Student: The target is a DUF2063 domain-containing protein from Verrucomicrobiaceae: MTSSEARELSHLLARIGAHLDQSVAFVHDHDTPENFIEYRRAVGKLMGDMFLDVMTPLYHRFPELLPDYLQGPHEIPAAAYLPSFYTPKPVTSTSQERGLEGT
The starting nanobody, numbered sequentially, is: QVQLQESGGGLVQPGGSLRLSCAASGRTFSTYAMGWFRQAPGKGREFVASIDESGTDTDYTDSVKGRFTISRDNAKNTMYLQMNNLKPEDTATYYCARLQYKVFSTAPALYGHWGQGTQVTVSS

Tutor: All structures and outcomes here are computed, not measured.

Student: Binder K102 and L110 lie in CDR3. K102 touches target V24 and makes backbone hydrogen bonds with D21 and R40; L110 rests on target M47 and F51. Does binding rise after K102N+L110I?

Tutor: No, predicted binding stays flat, so we keep the starting design. I110 retains both partners. N102 trades V24 for another hydrogen bond to D21, but the pose shifts and binder V103 loses its own, so gains and losses may cancel.

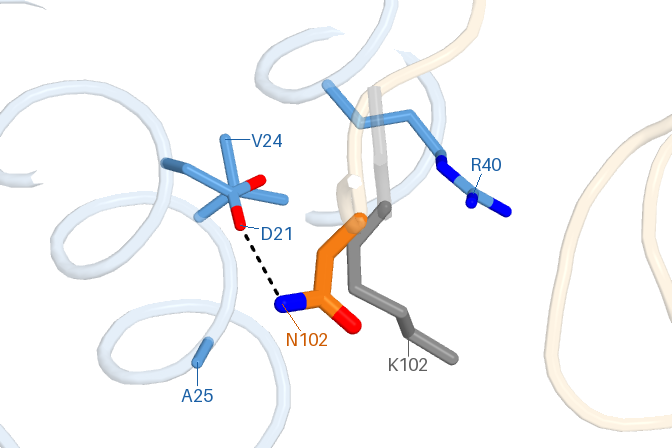
K102N near target D21, V24, A25 and R40, with the old side chain gray, the new orange and the target blue. Dashes in these pictures mark polar contacts in a single prediction; some don't hold up in repeat predictions, and the text doesn't count them.

Student: In CDR2, D59 forms a salt bridge with target R41; in CDR3, A107 grazes target G48. Is D59Y+A107F worth synthesizing for tighter binding?

Tutor: No, it is predicted to bind far worse, with no reliable placement. Losing the charge pair or adding bulky rings could be responsible.

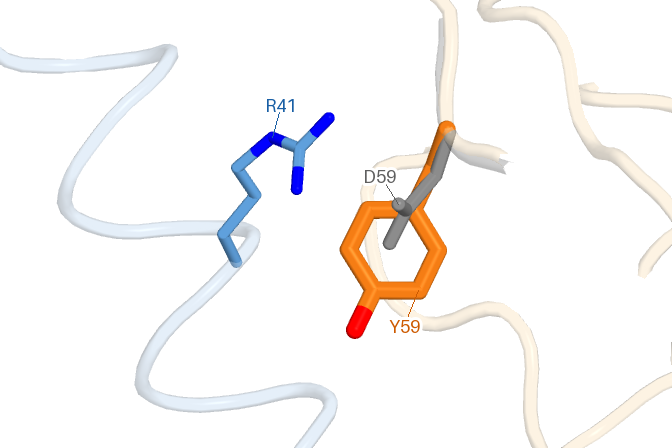
D59Y overlaid on the earlier pose, beside target R41.

Student: CDR3's S105 sits against target G44 and hydrogen-bonds to its backbone. S105A+L110I, revisiting the M47 and F51 contact: good idea or bad?

Tutor: Bad; predicted binding drops sharply, leaving the pose uncertain. L110I was tolerated alongside K102N, so suspicion falls on losing serine's hydroxyl.

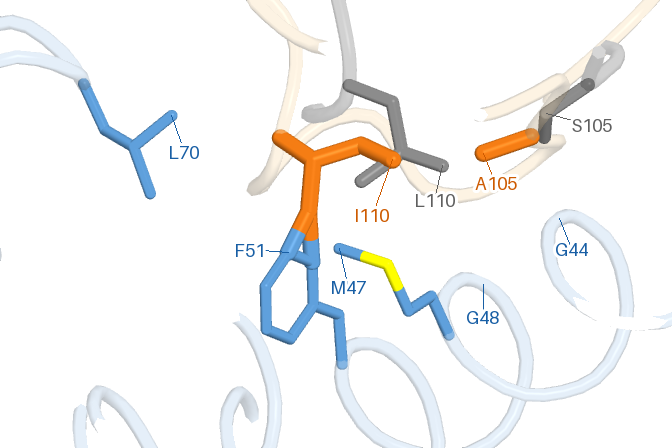
S105A+L110I with target G44, M47, G48, F51 and L70.

Student: Binder F104 lies against target R40 and R41, with a backbone hydrogen bond to R40, while S105 meets G44. Does F104H+S105D impair binding?

Tutor: Yes, severely in the prediction, and no convincing complex emerges. Histidine offers the arginines a smaller, more polar ring, and aspartate probably cannot replace serine as a hydrogen-bond donor.

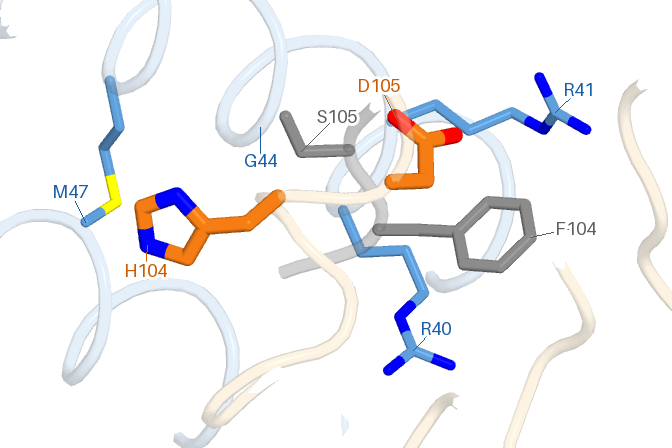
F104H+S105D overlaid on the earlier pose, with target R40, R41, G44 and M47.

Student: CDR2's D52 only brushes target R40. Is binding diminished by D52Q+L110I, again changing the M47 and F51 contact?

Tutor: Yes, predicted binding is greatly diminished, with no dependable pose. Even at the fringe, a negative charge near R40 may matter.

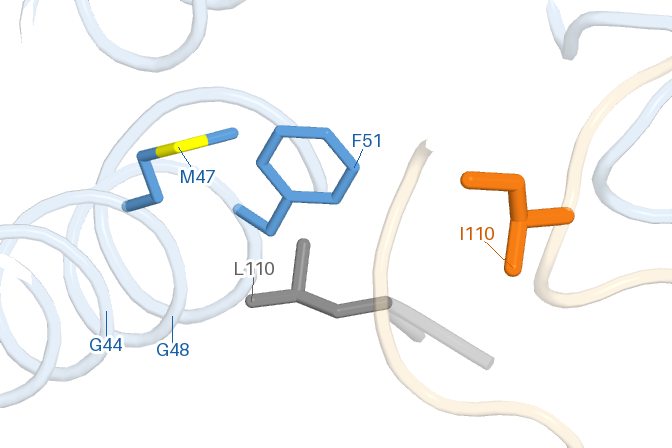
L110I overlaid on the earlier pose, with target G44, M47, G48 and F51.

Student: CDR2's D57 also pairs with target R41, and L110 covers M47 and F51. Does binding rise after D57N+L110R?

Tutor: No, the prediction falls steeply and the placement is unresolved. Removing an acid and putting a charge against a hydrophobic patch are both plausible causes.

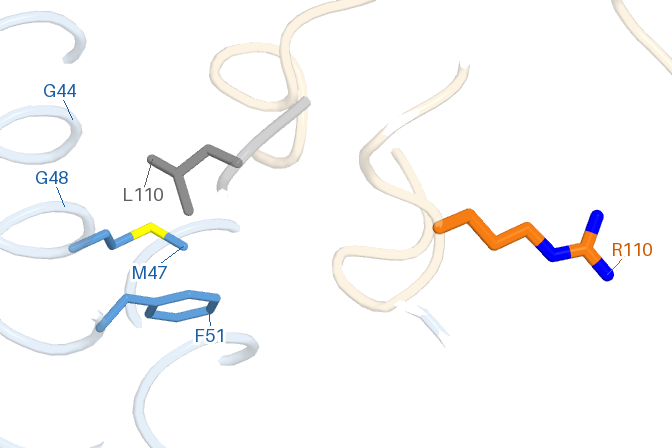
L110R overlaid on the earlier pose, with target G44, M47, G48 and F51.

Student: F104I+L110A changes the residues lying on target R40 and R41 and on M47 and F51. Is it worth making?

Tutor: No, expect much weaker binding. There is no trustworthy pose, but both side chains shrink, probably sacrificing packing.

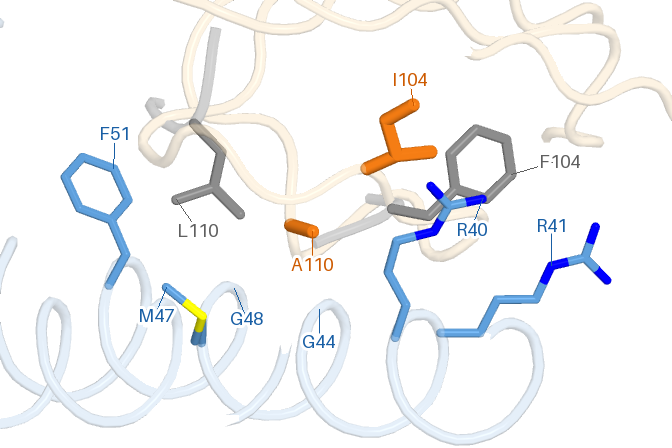
F104I+L110A with target R40, R41, G44, M47, G48 and F51.

Student: CDR2's T58 has a backbone hydrogen bond with target R41, and S105 bonds to G44. T58V+S105R: good or bad?

Tutor: Bad; predicted affinity plunges, without a clear pose. Valine could keep a backbone bond, so I suspect arginine, which is long for serine's snug site and brings positive charge near R41.

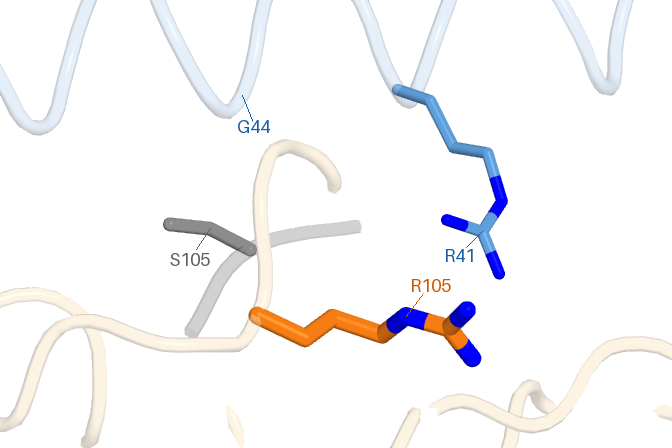
S105R overlaid on the earlier pose, with target R41 and G44.

Student: CDR3's V103 nestles among target D21, V43, G44 and M47, with a backbone bond to D21. Does D59G+V103I, which also changes R41's partner, impair binding?

Tutor: Yes, heavily, according to the prediction, which finds no settled pose. Glycine cannot form the salt bridge, and isoleucine may crowd valine's niche.

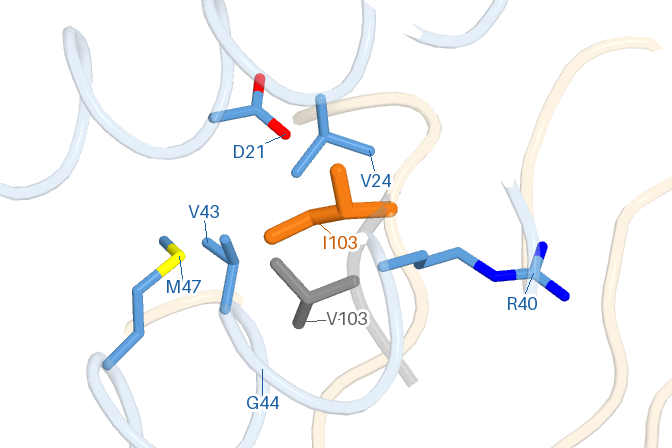
V103I with target D21, V24, R40, V43, G44 and M47.

Student: CDR2's T56 has no lasting contact, while K102 meets target D21, V24 and R40. Is binding diminished by T56I+K102L?

Tutor: No, predicted binding is about the same, and the working design stays. I56 remains unengaged. In a shifted pose, L102 keeps the backbone bonds and touches target D21, V24, A25 and R98. Bonds through the backbone may explain this position's tolerance.

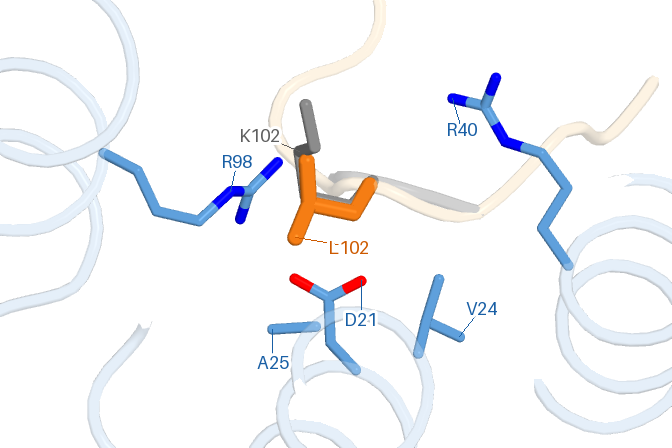
K102L with target D21, V24, A25, R40 and R98.

Student: CDR3's Q100 skims target Y69, and V103 fills its niche by V43, G44 and M47. Does binding rise after Q100L+V103H?

Tutor: No, it is predicted to fall a long way, with no credible placement. A polar ring may fit the niche poorly, though Q100L could contribute.

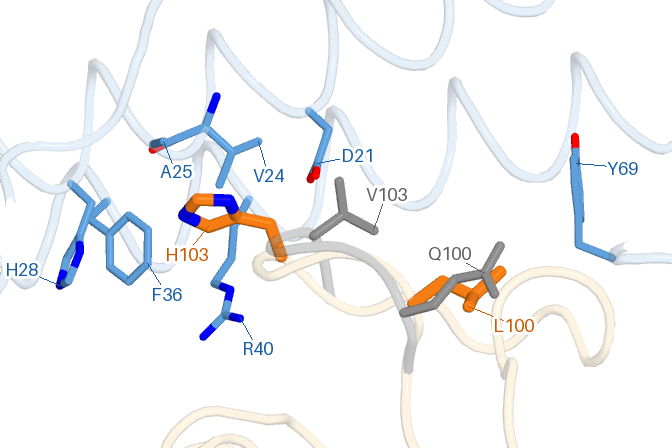
Q100L+V103H overlaid on the earlier pose, with target D21, V24, A25, H28, F36, R40 and Y69.

Student: Binder Y101 touches target D21 and M47, next to K102 on V24. Is Y101F+K102R worth synthesizing?

Tutor: Yes, likely: predicted binding improves, making this the working design. F101 also reaches target F51, while R102 adds A25 and a salt bridge with D21. The pose shifts, letting binder D52 pair with R40 and Q100 hydrogen-bond to Y69's backbone, although V103 loses its D21 bond and M47 contact. Better charge pairing and hydrophobic packing may both help; neither substitution is tested alone.

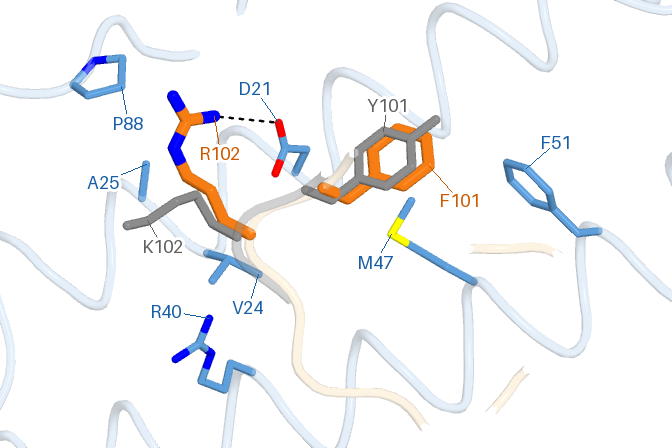
Y101F+K102R with target D21, V24, A25, R40, M47, F51 and P88.

Student: Binder A107 hardly reaches target G48, and A109 rests on F51. A107L+A109V: good or bad?

Tutor: Good; predicted affinity rises, and both join the working design. L107 settles onto G48, and V109 spans F51 and L52. Covering more of this nonpolar helix face apparently outweighs losing F104's backbone bond to R40 and S105's packing on G44.

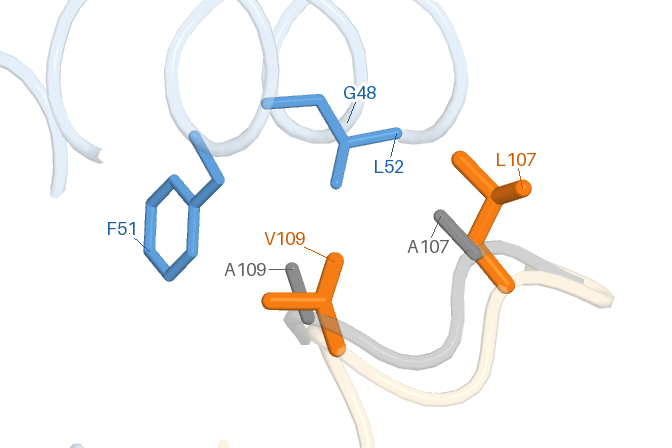
A107L+A109V with target G48, F51 and L52.

Student: V109 now covers target F51 and L52, and CDR3's G112 grazes target Q71. Does V109A+G112F impair binding?

Tutor: Yes, the predicted loss is large. A109 holds only L52. F112 reaches target F51, Y69 and L70, but the pose shifts, Q100 leaves Y69 and R102 stops packing against D21. The ring may gain its contacts by displacing better ones.

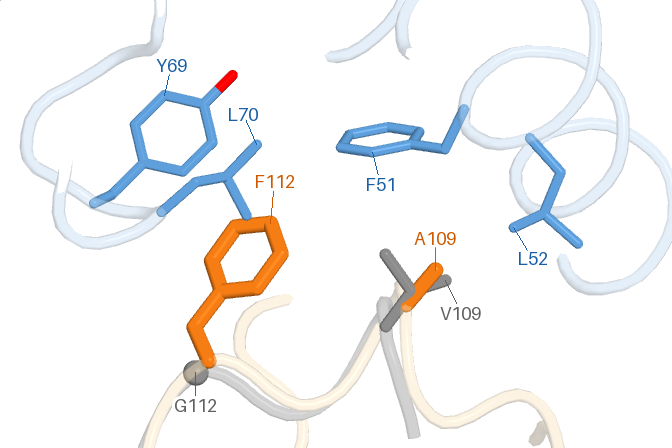
V109A+G112F with target F51, L52, Y69 and L70.

Student: Binder D59 pairs with target R41, and Q100 touches Y69 and bonds to its backbone. Is binding diminished by D59Q+Q100Y?

Tutor: Yes, greatly in the prediction. Q59 and Y100 still touch those partners, but the salt bridge and hydrogen bond are gone, suggesting that contact alone is not enough.

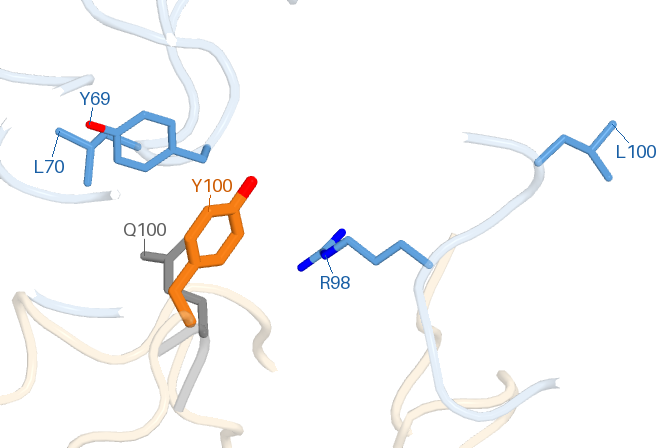
Q100Y with target Y69, L70, R98 and L100.

Student: CDR1's R27 has no consistent contact, while V103 sits on target V43, G44 and M47. Does binding rise after R27L+V103D?

Tutor: No, predicted binding collapses and the pose becomes unreliable. Burying an acid in that nonpolar niche is the likelier cause.

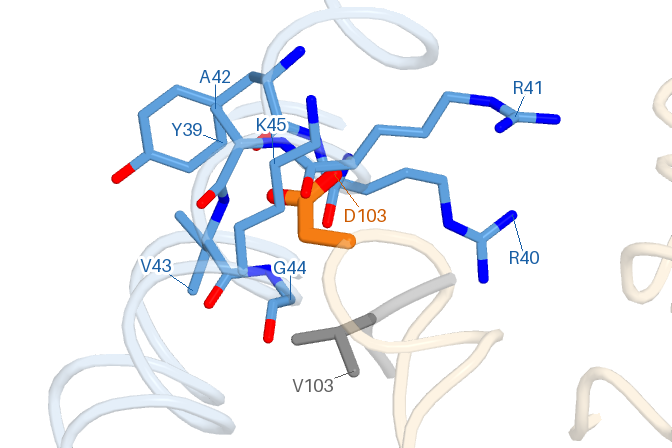
V103D overlaid on the earlier pose, with target Y39, R40, R41, A42, V43, G44 and K45.

Student: In the working design, R102 forms salt bridges with target D21 and E101, and L107 lies on G48. Is R102M+L107Q worth making?

Tutor: No, it is predicted to bind worse. Q107 still touches G48, and M102 keeps the backbone bonds while contacting target V24, A25, H28 and F36. Binder F104 and S105 regain their lost contacts, but both salt bridges vanish, as does D52's with R40, which may explain the decline.

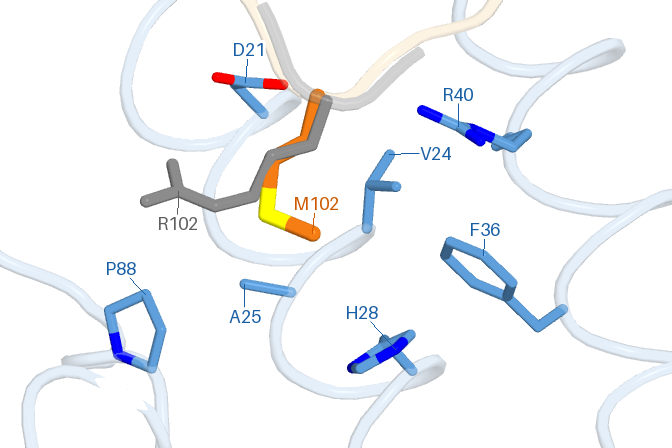
R102M with target D21, V24, A25, H28, F36, R40 and P88.

Student: Which design is best overall?

Tutor: The one carrying Y101F+K102R+A107L+A109V, predicted to bind far better than the start, with a moderately confident interface: QVQLQESGGGLVQPGGSLRLSCAASGRTFSTYAMGWFRQAPGKGREFVASIDESGTDTDYTDSVKGRFTISRDNAKNTMYLQMNNLKPEDTATYYCARLQFRVFSTLPVLYGHWGQGTQVTVSS

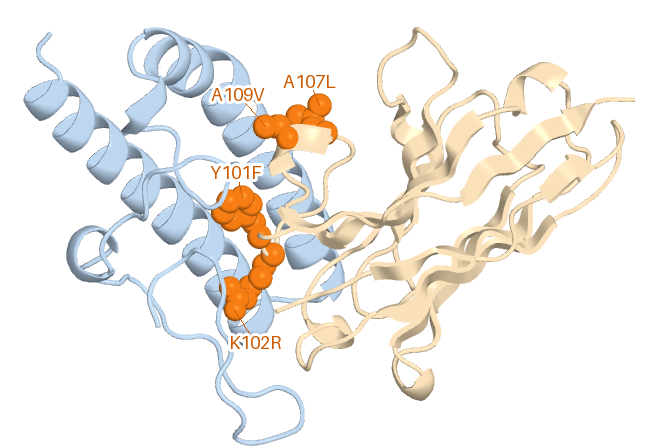
The final complex, with the target pale blue, the binder pale orange and the changed side chains as orange spheres.

Student: What does this target want from a binder?

Tutor: The predictions favor CDR2 acids facing the target's arginines: D52 and E53 with R40, and D57 and D59 with R41. In CDR3, they favor hydrophobic F101, V103, L107, V109 and L110 along the target helix from V43 to L52, with F104 against the arginines. Binder position 102 tolerates variety, but the best design has arginine reaching target D21 and E101. Small S105 and hydrogen-bonding Q100 look worth keeping.

Since substitutions come in pairs, individual blame is uncertain, but the predictions argue against neutralizing the acids, enlarging or charging 103 and 105, shrinking the hydrophobic contacts, or adding bulk at 112.